A tyrosine near the C-terminus of Xanthomonas enterobactin synthase component D lay between the CDR2 and CDR3 loops of the starting nanobody (VHH), touched by both. It belonged to a largely hydrophobic patch of β-strands on that target. Every structure and every reported effect on binding here came from computation, with no experiment behind it.

Target sequence: MQIATGNAREPIWPKTAVGSISHTHRLAMSAVAPADRWRGIGIDLEHLADPDAQAALRARVVNASELALLQTLHDAGDATLDALLTLVFSAKESLFKASFAVVGRYFDFSAEQVTGVNVAAGCLQLRLCESLCPSLPADHLCPVGFGWVDPQTVVTYRVW

Starting nanobody: EVQLVESGGGLVQPGGSLRLSCAASGFTISDYLMAWFRQAPGKEREGVSGILTPVGITYYADSVKGRFTISSDNAKNTVYLQMNSLRPEDTAVYYCARSKRPGFFLIFDLGSYYWGKGTLVTVSS

Co-folded model of the target and the binder:
Amino acid sequence: MQIATGNAREPIWPKTAVGSISHTHRLAMSAVAPADRWRGIGIDLEHLADPDAQAALRARVVNASELALLQTLHDAGDATLDALLTLVFSAKESLFKASFAVVGRYFDFSAEQVTGVNVAAGCLQLRLCESLCPSLPADHLCPVGFGWVDPQTVVTYRVW
Amino acid sequence: EVQLVESGGGLVQPGGSLRLSCAASGFTISDYLMAWFRQAPGKEREGVSGILTPVGITYYADSVKGRFTISSDNAKNTVYLQMNSLRPEDTAVYYCARSKRPGFFLIFDLGSYYWGKGTLVTVSS
């Protein structure tokens, strides 16, 4: 599972489908969509980070500009900082999963920049900081949907 | 007027199979998270599986993973739960549910759903 989070082995999807899987101890989630209409799909389930994991998220997943955005949303009362950091991590994982079959190579969290979060609408905007492939050029905008499994668990999903 | 009508329940032996159906009206199932919950005697209602279409995102509680399959027929506005390898522990009233909001929203929060009347599944030798 080197290209996705979690312990599940990636299924071999039929040529007519794109798909993604993710799971926690409580539930397993999968997404499958017709390949003739969709280039990829990624889903990701993440439990809200404990203090040690939160520090790692700050250090490895977001840059200073992204953290400032999340802090602004937190200060406005839109969500806790822990929830926002976990959400961004999960969203970047979902984009990675959704794009990997087309991109065909590993890319780091720094290739993706969160530029907006609409907590009420359950939508987050990622911008590509580099060209990943011809159909995913630098500055391409990649919306990611999200929701909650429970107050401690977020789900994100990207379909393109 | 949101309506959810479950059918397909009954008595089945352990190891057997049943297919539950949930005919929905008053809304389009592809706009919402559709889910199955169950409530065993003396227990709280618990989530079993859910589906968000047309993308086809599905989830399963760990206790039913690999044995149960959720699906939908959007043309018939109907959700199904195929239950295989049934166990006595699966005995419960099964409820079809629709999220109050489109998309994912507190999947396990009982207050986030509109409910059908339920269909009884009994797994007994």

Residues were numbered sequentially along each chain, not by an antibody scheme. At the start, the binder's Ile57 and Phe104 both rested on that tyrosine, target Tyr157. Binder Thr58 and Tyr60 made backbone hydrogen bonds to target Ser30 and Ala28, while residues 106 to 108 of CDR3 paired with the backbone of target Trp148 and Val149. Each mutant was built from the best design so far, called the reference, and compared with it. All substitutions were in the binder.

Swapping in histidine for Ile57 left the nanobody a weaker predicted binder. The isoleucine, in CDR2, had nestled against target Ala31, Ile43 and Tyr157. The mutant could not be placed on the target with confidence, so its contacts were unknown. A flat, polar ring was probably a poor match for this nonpolar spot, and the starting design stayed the reference.

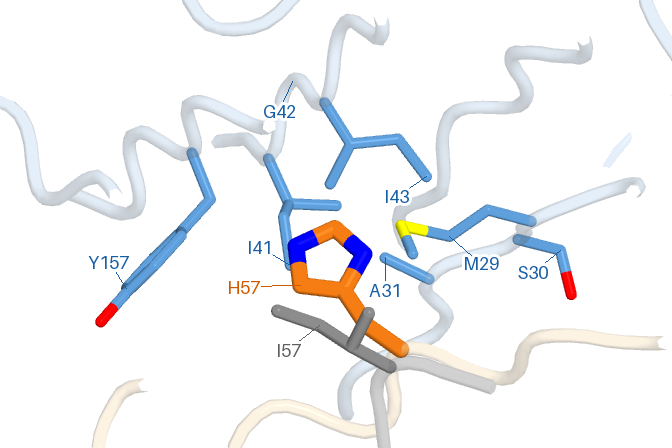
Histidine in place of Ile57, laid onto the earlier pose near target Ala31, Ile43 and Tyr157, with the old side chain gray, the new one orange and target residues blue. Dashes in these pictures mark polar contacts in a single prediction; the description keeps to bonds found in a majority of the models.

The bottom line on tryptophan in place of Phe108 was greatly improved predicted binding. The phenylalanine, in CDR3, had lain against target Arg26, Leu27 and Val149 and made a backbone hydrogen bond to Val149, whereas the tryptophan only grazed Leu27 and Val149. Binder Ile107 gained contact with target Leu27, but framework residues Tyr60 and Lys65 let go of target Ala28. These contacts did not explain so large a gain. The mutant became the reference.

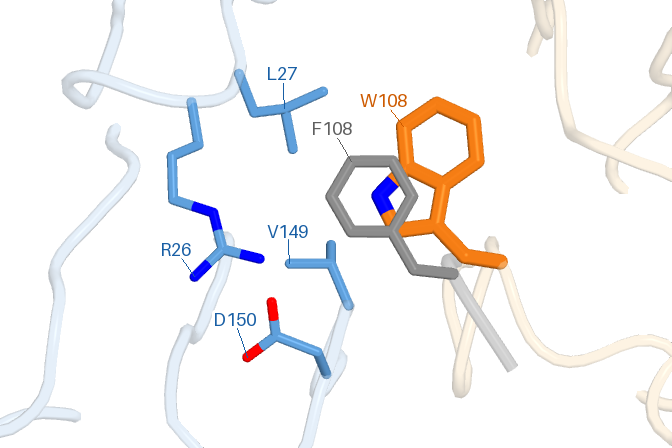
Tryptophan in place of Phe108, beside target Arg26, Leu27, Val149 and Asp150.

Within CDR2, tyrosine in place of Gly56 left the predicted affinity about the same. The glycine had only brushed target Ser30 and Ala31. The tyrosine made a backbone hydrogen bond to target Val32, though its ring found no steady partner, and binder Thr58 lost its side-chain hydrogen bond to target Ser30. Gain and loss may have cancelled, and the substitution was not kept.

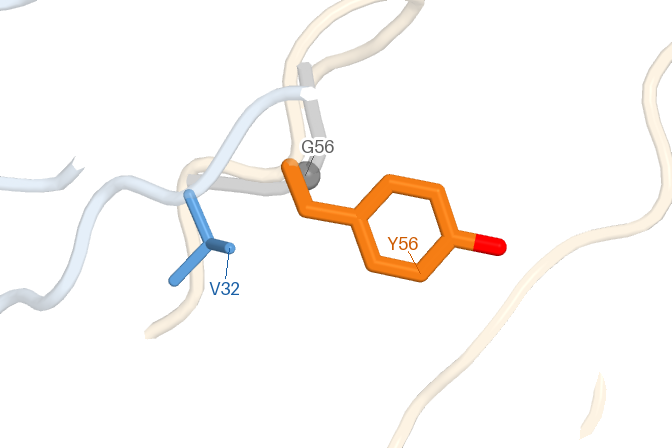
Tyrosine in place of Gly56, next to target Val32.

As a variant of the reference, the mutant with serine in place of Gly103 was a weaker binder in the model. The glycine, in CDR3, had made no lasting contact, and the serine added a hydrogen bond to the backbone of target Phe146. An extra bond was thus no guarantee of a better design. One possibility was that the loop relied on a backbone shape that glycine adopts more easily. The reference stood.

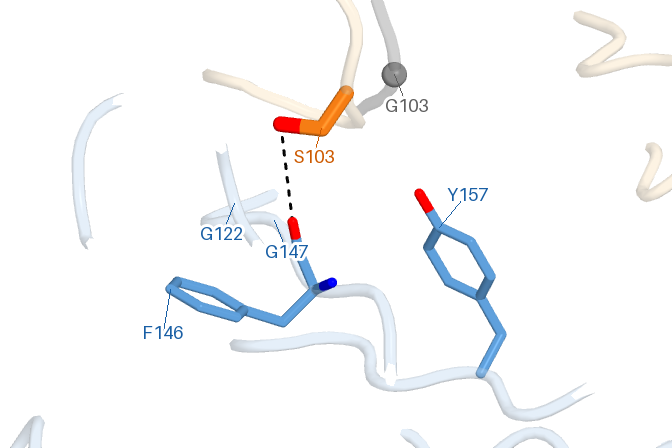
Serine in place of Gly103, near target Gly122, Phe146, Gly147 and Tyr157.

With leucine in place of Val55, the binder was expected to hold the target far less tightly. In the reference, this CDR2 valine fitted against target Trp38, Ile41 and Val159. The leucine kept Val159 but traded the other partners for Tyr157, while binder Leu52 lost its own contact with that tyrosine. Binder Tyr60 and Lys65 returned to target Ala28 without rescuing the design. The longer side chain seemed to fit less well despite being just as nonpolar, and it was discarded.

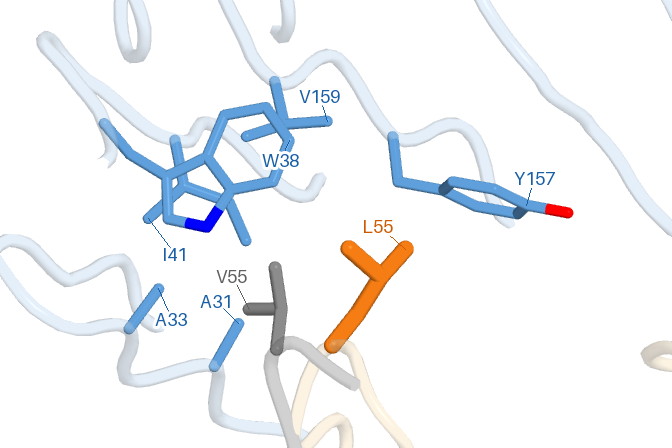
Leucine in place of Val55, among target Trp38, Ile41, Tyr157 and Val159.

Due to phenylalanine in place of Leu52, tyrosine in place of Gly56 and leucine in place of Trp108, the modelled interaction was reinforced. This time Tyr56 added side-chain contacts to its backbone bond with target Val32, lying against Val32, Ala33, Pro34 and Trp38 and hydrogen bonding to Trp38. Such a ledge suits a ring with a polar tip. Leu108 packed against target Val149 and restored the backbone bond to it, while Phe52 only skimmed target Tyr157, which Leu52 had pressed against.

Elsewhere, binder Val55 moved from target Ile41 and Val159 to Tyr157, and binder Ile107 left target Leu27. Framework Tyr60 and Asp62 made backbone bonds to target Ala28 and Arg26. Tyrosine alone at position 56 had been neutral, so the gain could not be assigned to any one substitution. All three were carried into the new reference.

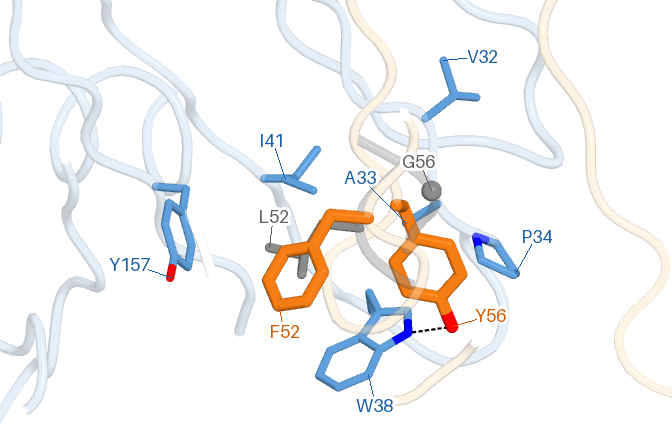
Tyrosine in place of Gly56 and phenylalanine in place of Leu52, with target Val32, Ala33, Pro34, Trp38 and Tyr157.

Swapping in serine for Val55 and asparagine for Tyr59 gave a much weaker predicted binder. The valine had covered target Tyr157, and the tyrosine had lain across target Leu27 and Met29. No reliable pose emerged for the mutant. Both substitutions put small polar groups where nonpolar surfaces had met, a plausible cause, though their shares could not be separated. Neither was kept.

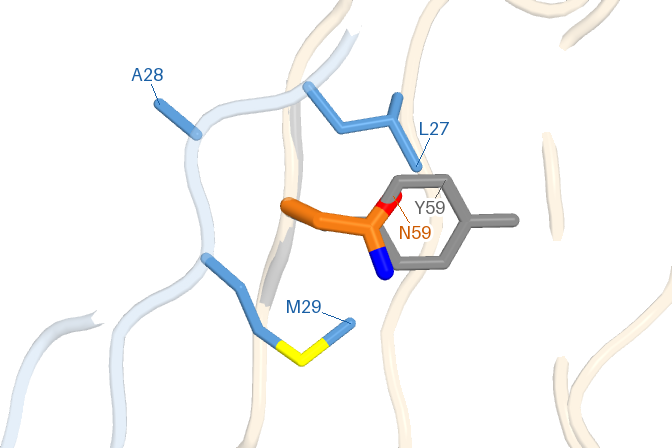
Asparagine in place of Tyr59, laid onto the earlier pose beside target Leu27, Ala28 and Met29.

For asparagine in place of Phe105 together with proline in place of Leu110, the bottom line was much poorer predicted binding. The phenylalanine had made only glancing contact with target Ala120, Ala121 and Trp148, and the asparagine was similarly loose against target Gly147 and Trp148. Position 110 had no steady contact in either form. The contacts offered little explanation, although either substitution might have altered the shape of CDR3. The reference was unchanged.

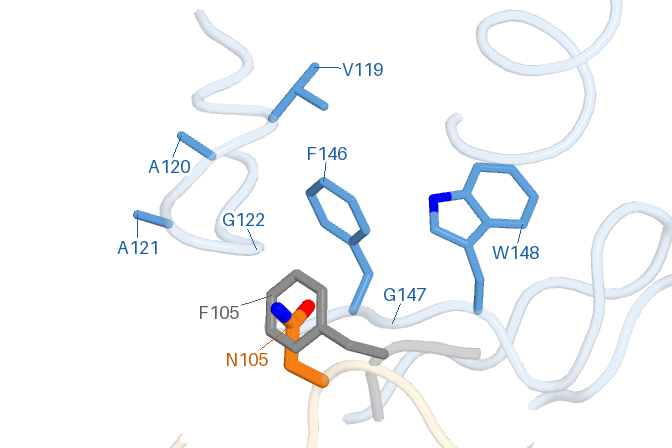
Asparagine in place of Phe105, near target Ala120, Ala121, Gly147 and Trp148.

Within the current reference, leucine in place of Val55 decreased the computed affinity. Like the valine, it rested on target Tyr157, but its neighbours suffered. Binder Tyr56 lost its hydrogen bond to target Trp38, and binder Ile57 came away from target Ile43 and Tyr157, against a gain of contact between binder Leu106 and target Val149. The extra bulk may have nudged CDR2 out of position, and valine was retained.

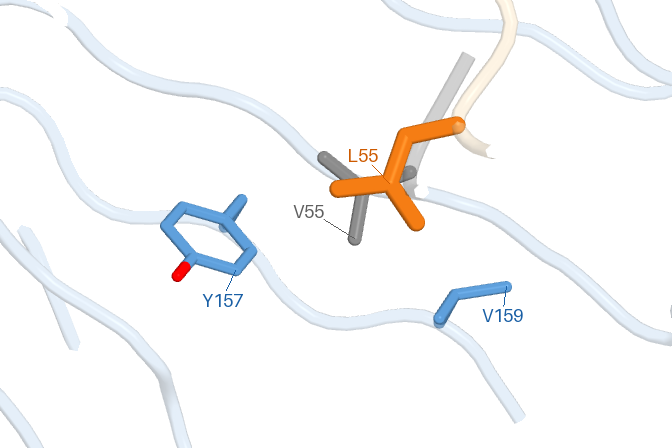
Leucine in place of Val55, beside target Tyr157 and Val159.

The variant with lysine in place of Tyr56 and leucine in place of Phe104 was predicted to be a far weaker binder than the reference. Lys56 preserved the backbone bond to target Val32 but none of the ring's packing or its hydrogen bond to target Trp38. Leu104 held on to target Val155, Tyr157 and the Trp148 backbone, but no longer reached Met29 or Gly147. Binder Val55 slid from target Tyr157 back to Ile41 and Val159. Losing the broad aromatic surfaces probably hurt, in unknown proportions, and the mutant was set aside.

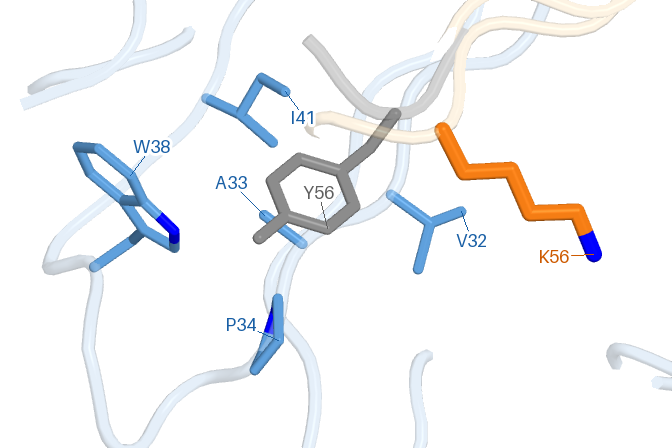
Lysine in place of Tyr56, with target Val32, Ala33, Pro34 and Trp38.

With isoleucine in place of Leu108, the binder was expected to grip the target much less firmly. Isoleucine kept the packing and backbone bond at target Val149 and also touched Asp150. Further along the loop, however, binder Phe104 and Leu106 lost their backbone bonds to target Trp148, and Phe104 left target Gly147. Unlike phenylalanine, tryptophan or leucine, isoleucine branches right next to the backbone, which may have disturbed the pairing of CDR3 with this strand. Leucine stayed.

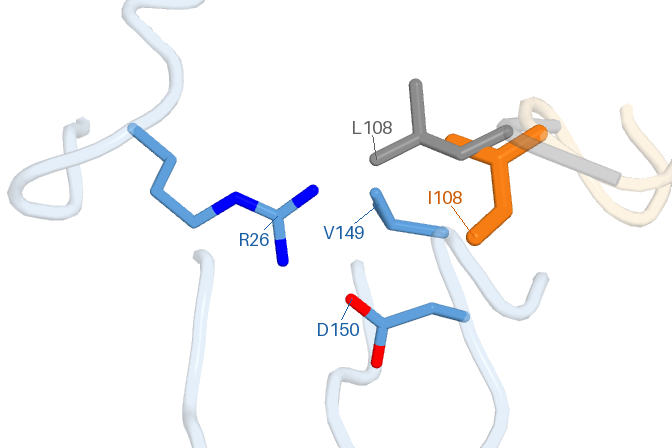
Isoleucine in place of Leu108, near target Arg26, Val149 and Asp150.

Due to asparagine in place of Phe105, now on its own, the predicted interaction was severely undermined. The phenylalanine's light touch on target Ala120, Ala121 and Trp148 gave way to no steady contact at all. Binder Phe104 lost target Gly147 and its backbone bond to Trp148, and binder Tyr56 lost its hydrogen bond to target Trp38. In this setting the asparagine apparently offered nothing in exchange for the ring, and the reference was kept.

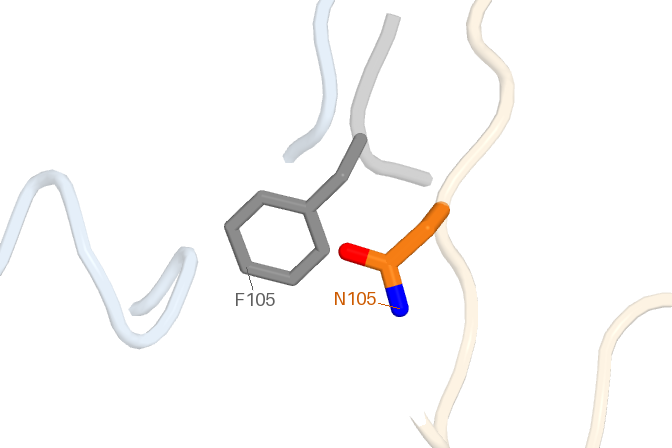
Asparagine in place of Phe105, with the earlier binder laid onto the new pose and no target residue close enough to draw.

Swapping in leucine for Val55 and arginine for Thr58 weakened the modelled binding. Leu55 again sat on target Tyr157, and binder Ile57 again lost contact with it. Arg58 kept the backbone bond to target Ser30 but not the additional bond made by threonine's hydroxyl. Binder Phe104 also lost its hold on target Gly147 and Trp148. Since leucine alone had already been unfavourable, the effect of arginine remained uncertain. Neither was adopted.

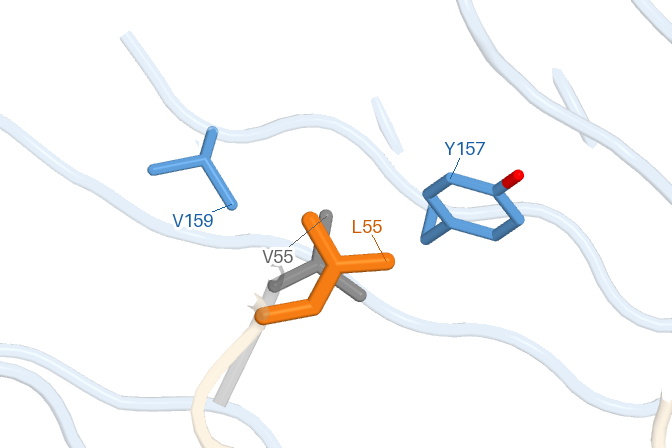
Leucine in place of Val55, shown against target Tyr157 and Val159.

The bottom line on asparagine in place of both Phe105 and Leu106 was improved predicted binding. Where the phenylalanine had only skimmed the surface, Asn105 settled against target Gly147 and hydrogen bonded to the backbone of Trp148. Asn106 kept its backbone bond to Trp148 and gave up the leucine's packing on target Asp150 and Pro151. Binder Phe104 lost target Gly147 and Trp148, now engaged by Asn105, and binder Ile57 lost target Met29.

Small amides suit the exposed backbone of a strand edge. As Asn105 had fared badly alongside Leu106, the change at 106 may have let it reach that edge, although Asn106 was never tested alone. The double mutant became the reference.

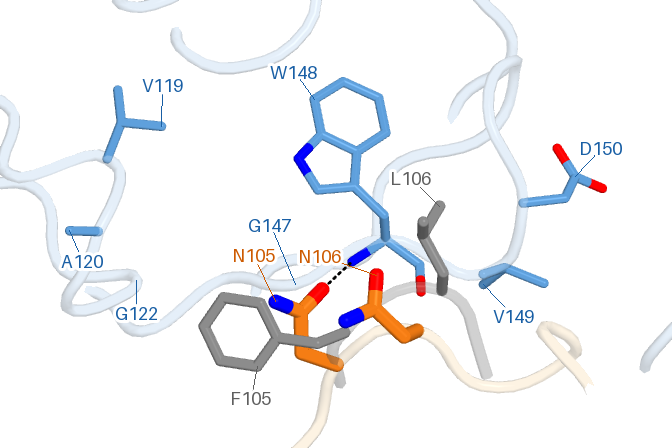
Asparagines in place of Phe105 and Leu106, along target Gly147, Trp148, Val149 and Asp150.

Within this binder, isoleucine in place of Tyr56, serine in place of Asn106 and leucine in place of Ile107 sharply lowered the predicted affinity. Their backbone bonds survived, to target Val32 from position 56 and to target Trp148 from the others, and Leu107 still lay on target Val149. But Ile56 lacked the tyrosine's side-chain contacts with target Val32, Ala33, Pro34 and Trp38. Binder Asn105 left target Gly147, while Val55 and Ile57 shifted to other partners. The missing ring was a likely contributor, though it was not isolated. The reference held.

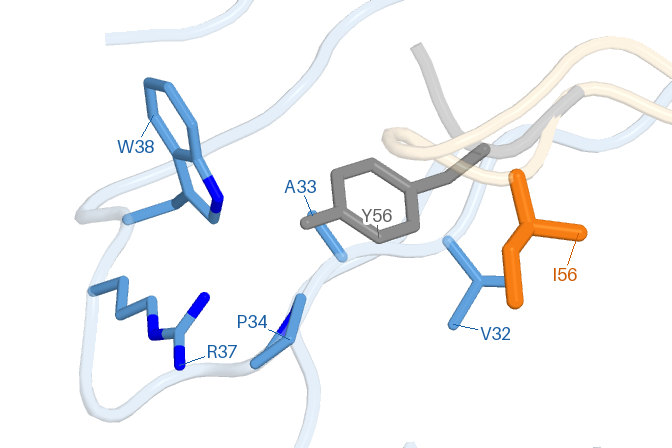
Isoleucine in place of Tyr56, near target Val32, Ala33, Pro34 and Trp38.

A variant carrying isoleucine in place of Val55, aspartate in place of Phe104 and valine in place of Ile107 was computed to be a much weaker binder. The original residues had covered target Tyr157, Met29, Val155 and Val149, and the mutant's pose was too uncertain to read. The aspartate was the obvious suspect, since a charge at position 104 would face nonpolar Met29 and Val155, but the other substitutions could not be cleared. None was carried forward.

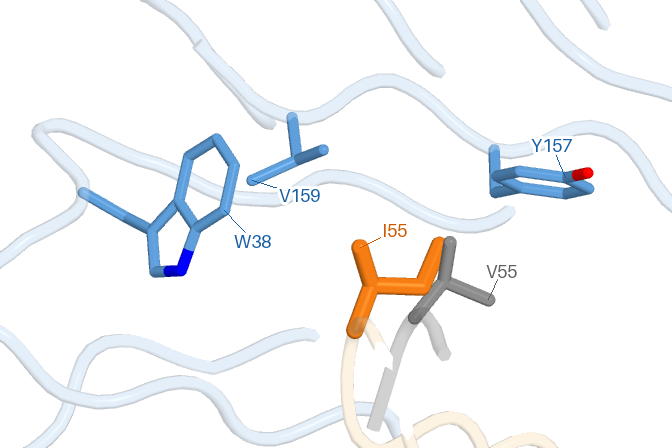
Isoleucine in place of Val55, with target Trp38, Tyr157 and Val159.

With glutamate in place of Asn106, the binder was expected to hold the target less tightly. The asparagine's backbone bond to target Trp148 dwindled to a faint contact, although binder Ile57 regained target Met29. A negative charge may have been unwelcome near target Asp150, which leucine at this position had once touched. Asparagine was retained.

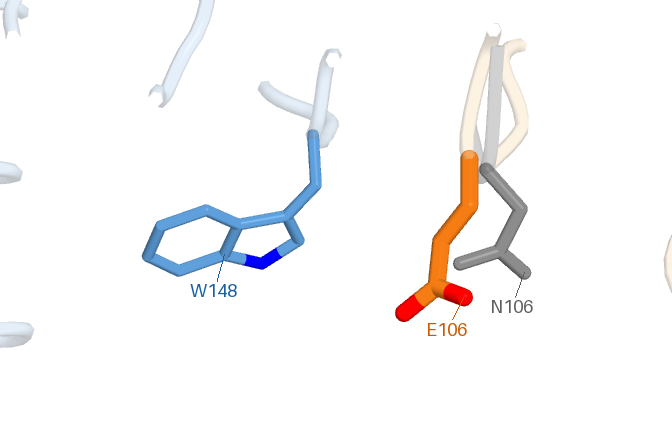
Glutamate in place of Asn106, beside target Trp148.

The best design overall was therefore the double asparagine mutant. It differed from the start by Phe52, Tyr56, Asn105, Asn106 and Leu108, had a confidently modelled interface, and was predicted to bind far better than the starting nanobody.

Final nanobody: EVQLVESGGGLVQPGGSLRLSCAASGFTISDYLMAWFRQAPGKEREGVSGIFTPVYITYYADSVKGRFTISSDNAKNTVYLQMNSLRPEDTAVYYCARSKRPGFNNILDLGSYYWGKGTLVTVSS

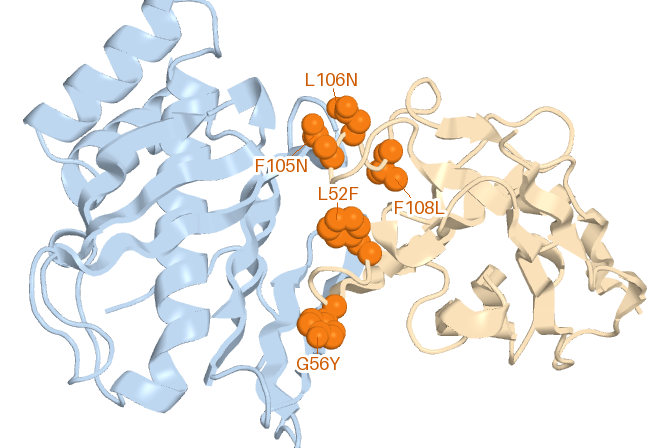
The final complex, with the target pale blue, the binder pale orange and the side chains that differ from the start as orange spheres.

Taken together, the predictions favoured a binder that paired with exposed target backbone on both sides of the site and covered the nonpolar surface between. Binder residues 56, 58, 60 and 62 bonded to the backbone of target Val32, Ser30, Ala28 and Arg26, while residues 105 to 108 followed target Gly147 to Val149. In the middle, the preferred side chains were a compact valine at 55, isoleucine at 57 and phenylalanine at 104 around target Tyr157, with tyrosine at 59 over target Leu27 and Met29. At the rim, the best design had tyrosine at 56 against target Pro34 and Trp38, threonine at 58 for target Ser30, paired asparagines at 105 and 106, and isoleucine at 107 and leucine at 108 on target Val149. The support for positions 56, 58, 59, 104 and 107 came largely or wholly from combined substitutions.

The predictions disfavoured polar or charged groups over the nonpolar centre, leucine at 55, serine in place of Gly103, glutamate at 106 and isoleucine at 108. Asparagine at 105 was favoured only with its partner at 106, and tyrosine at 56 featured in a gain only alongside other changes, so neither could be judged apart from the rest of the binder.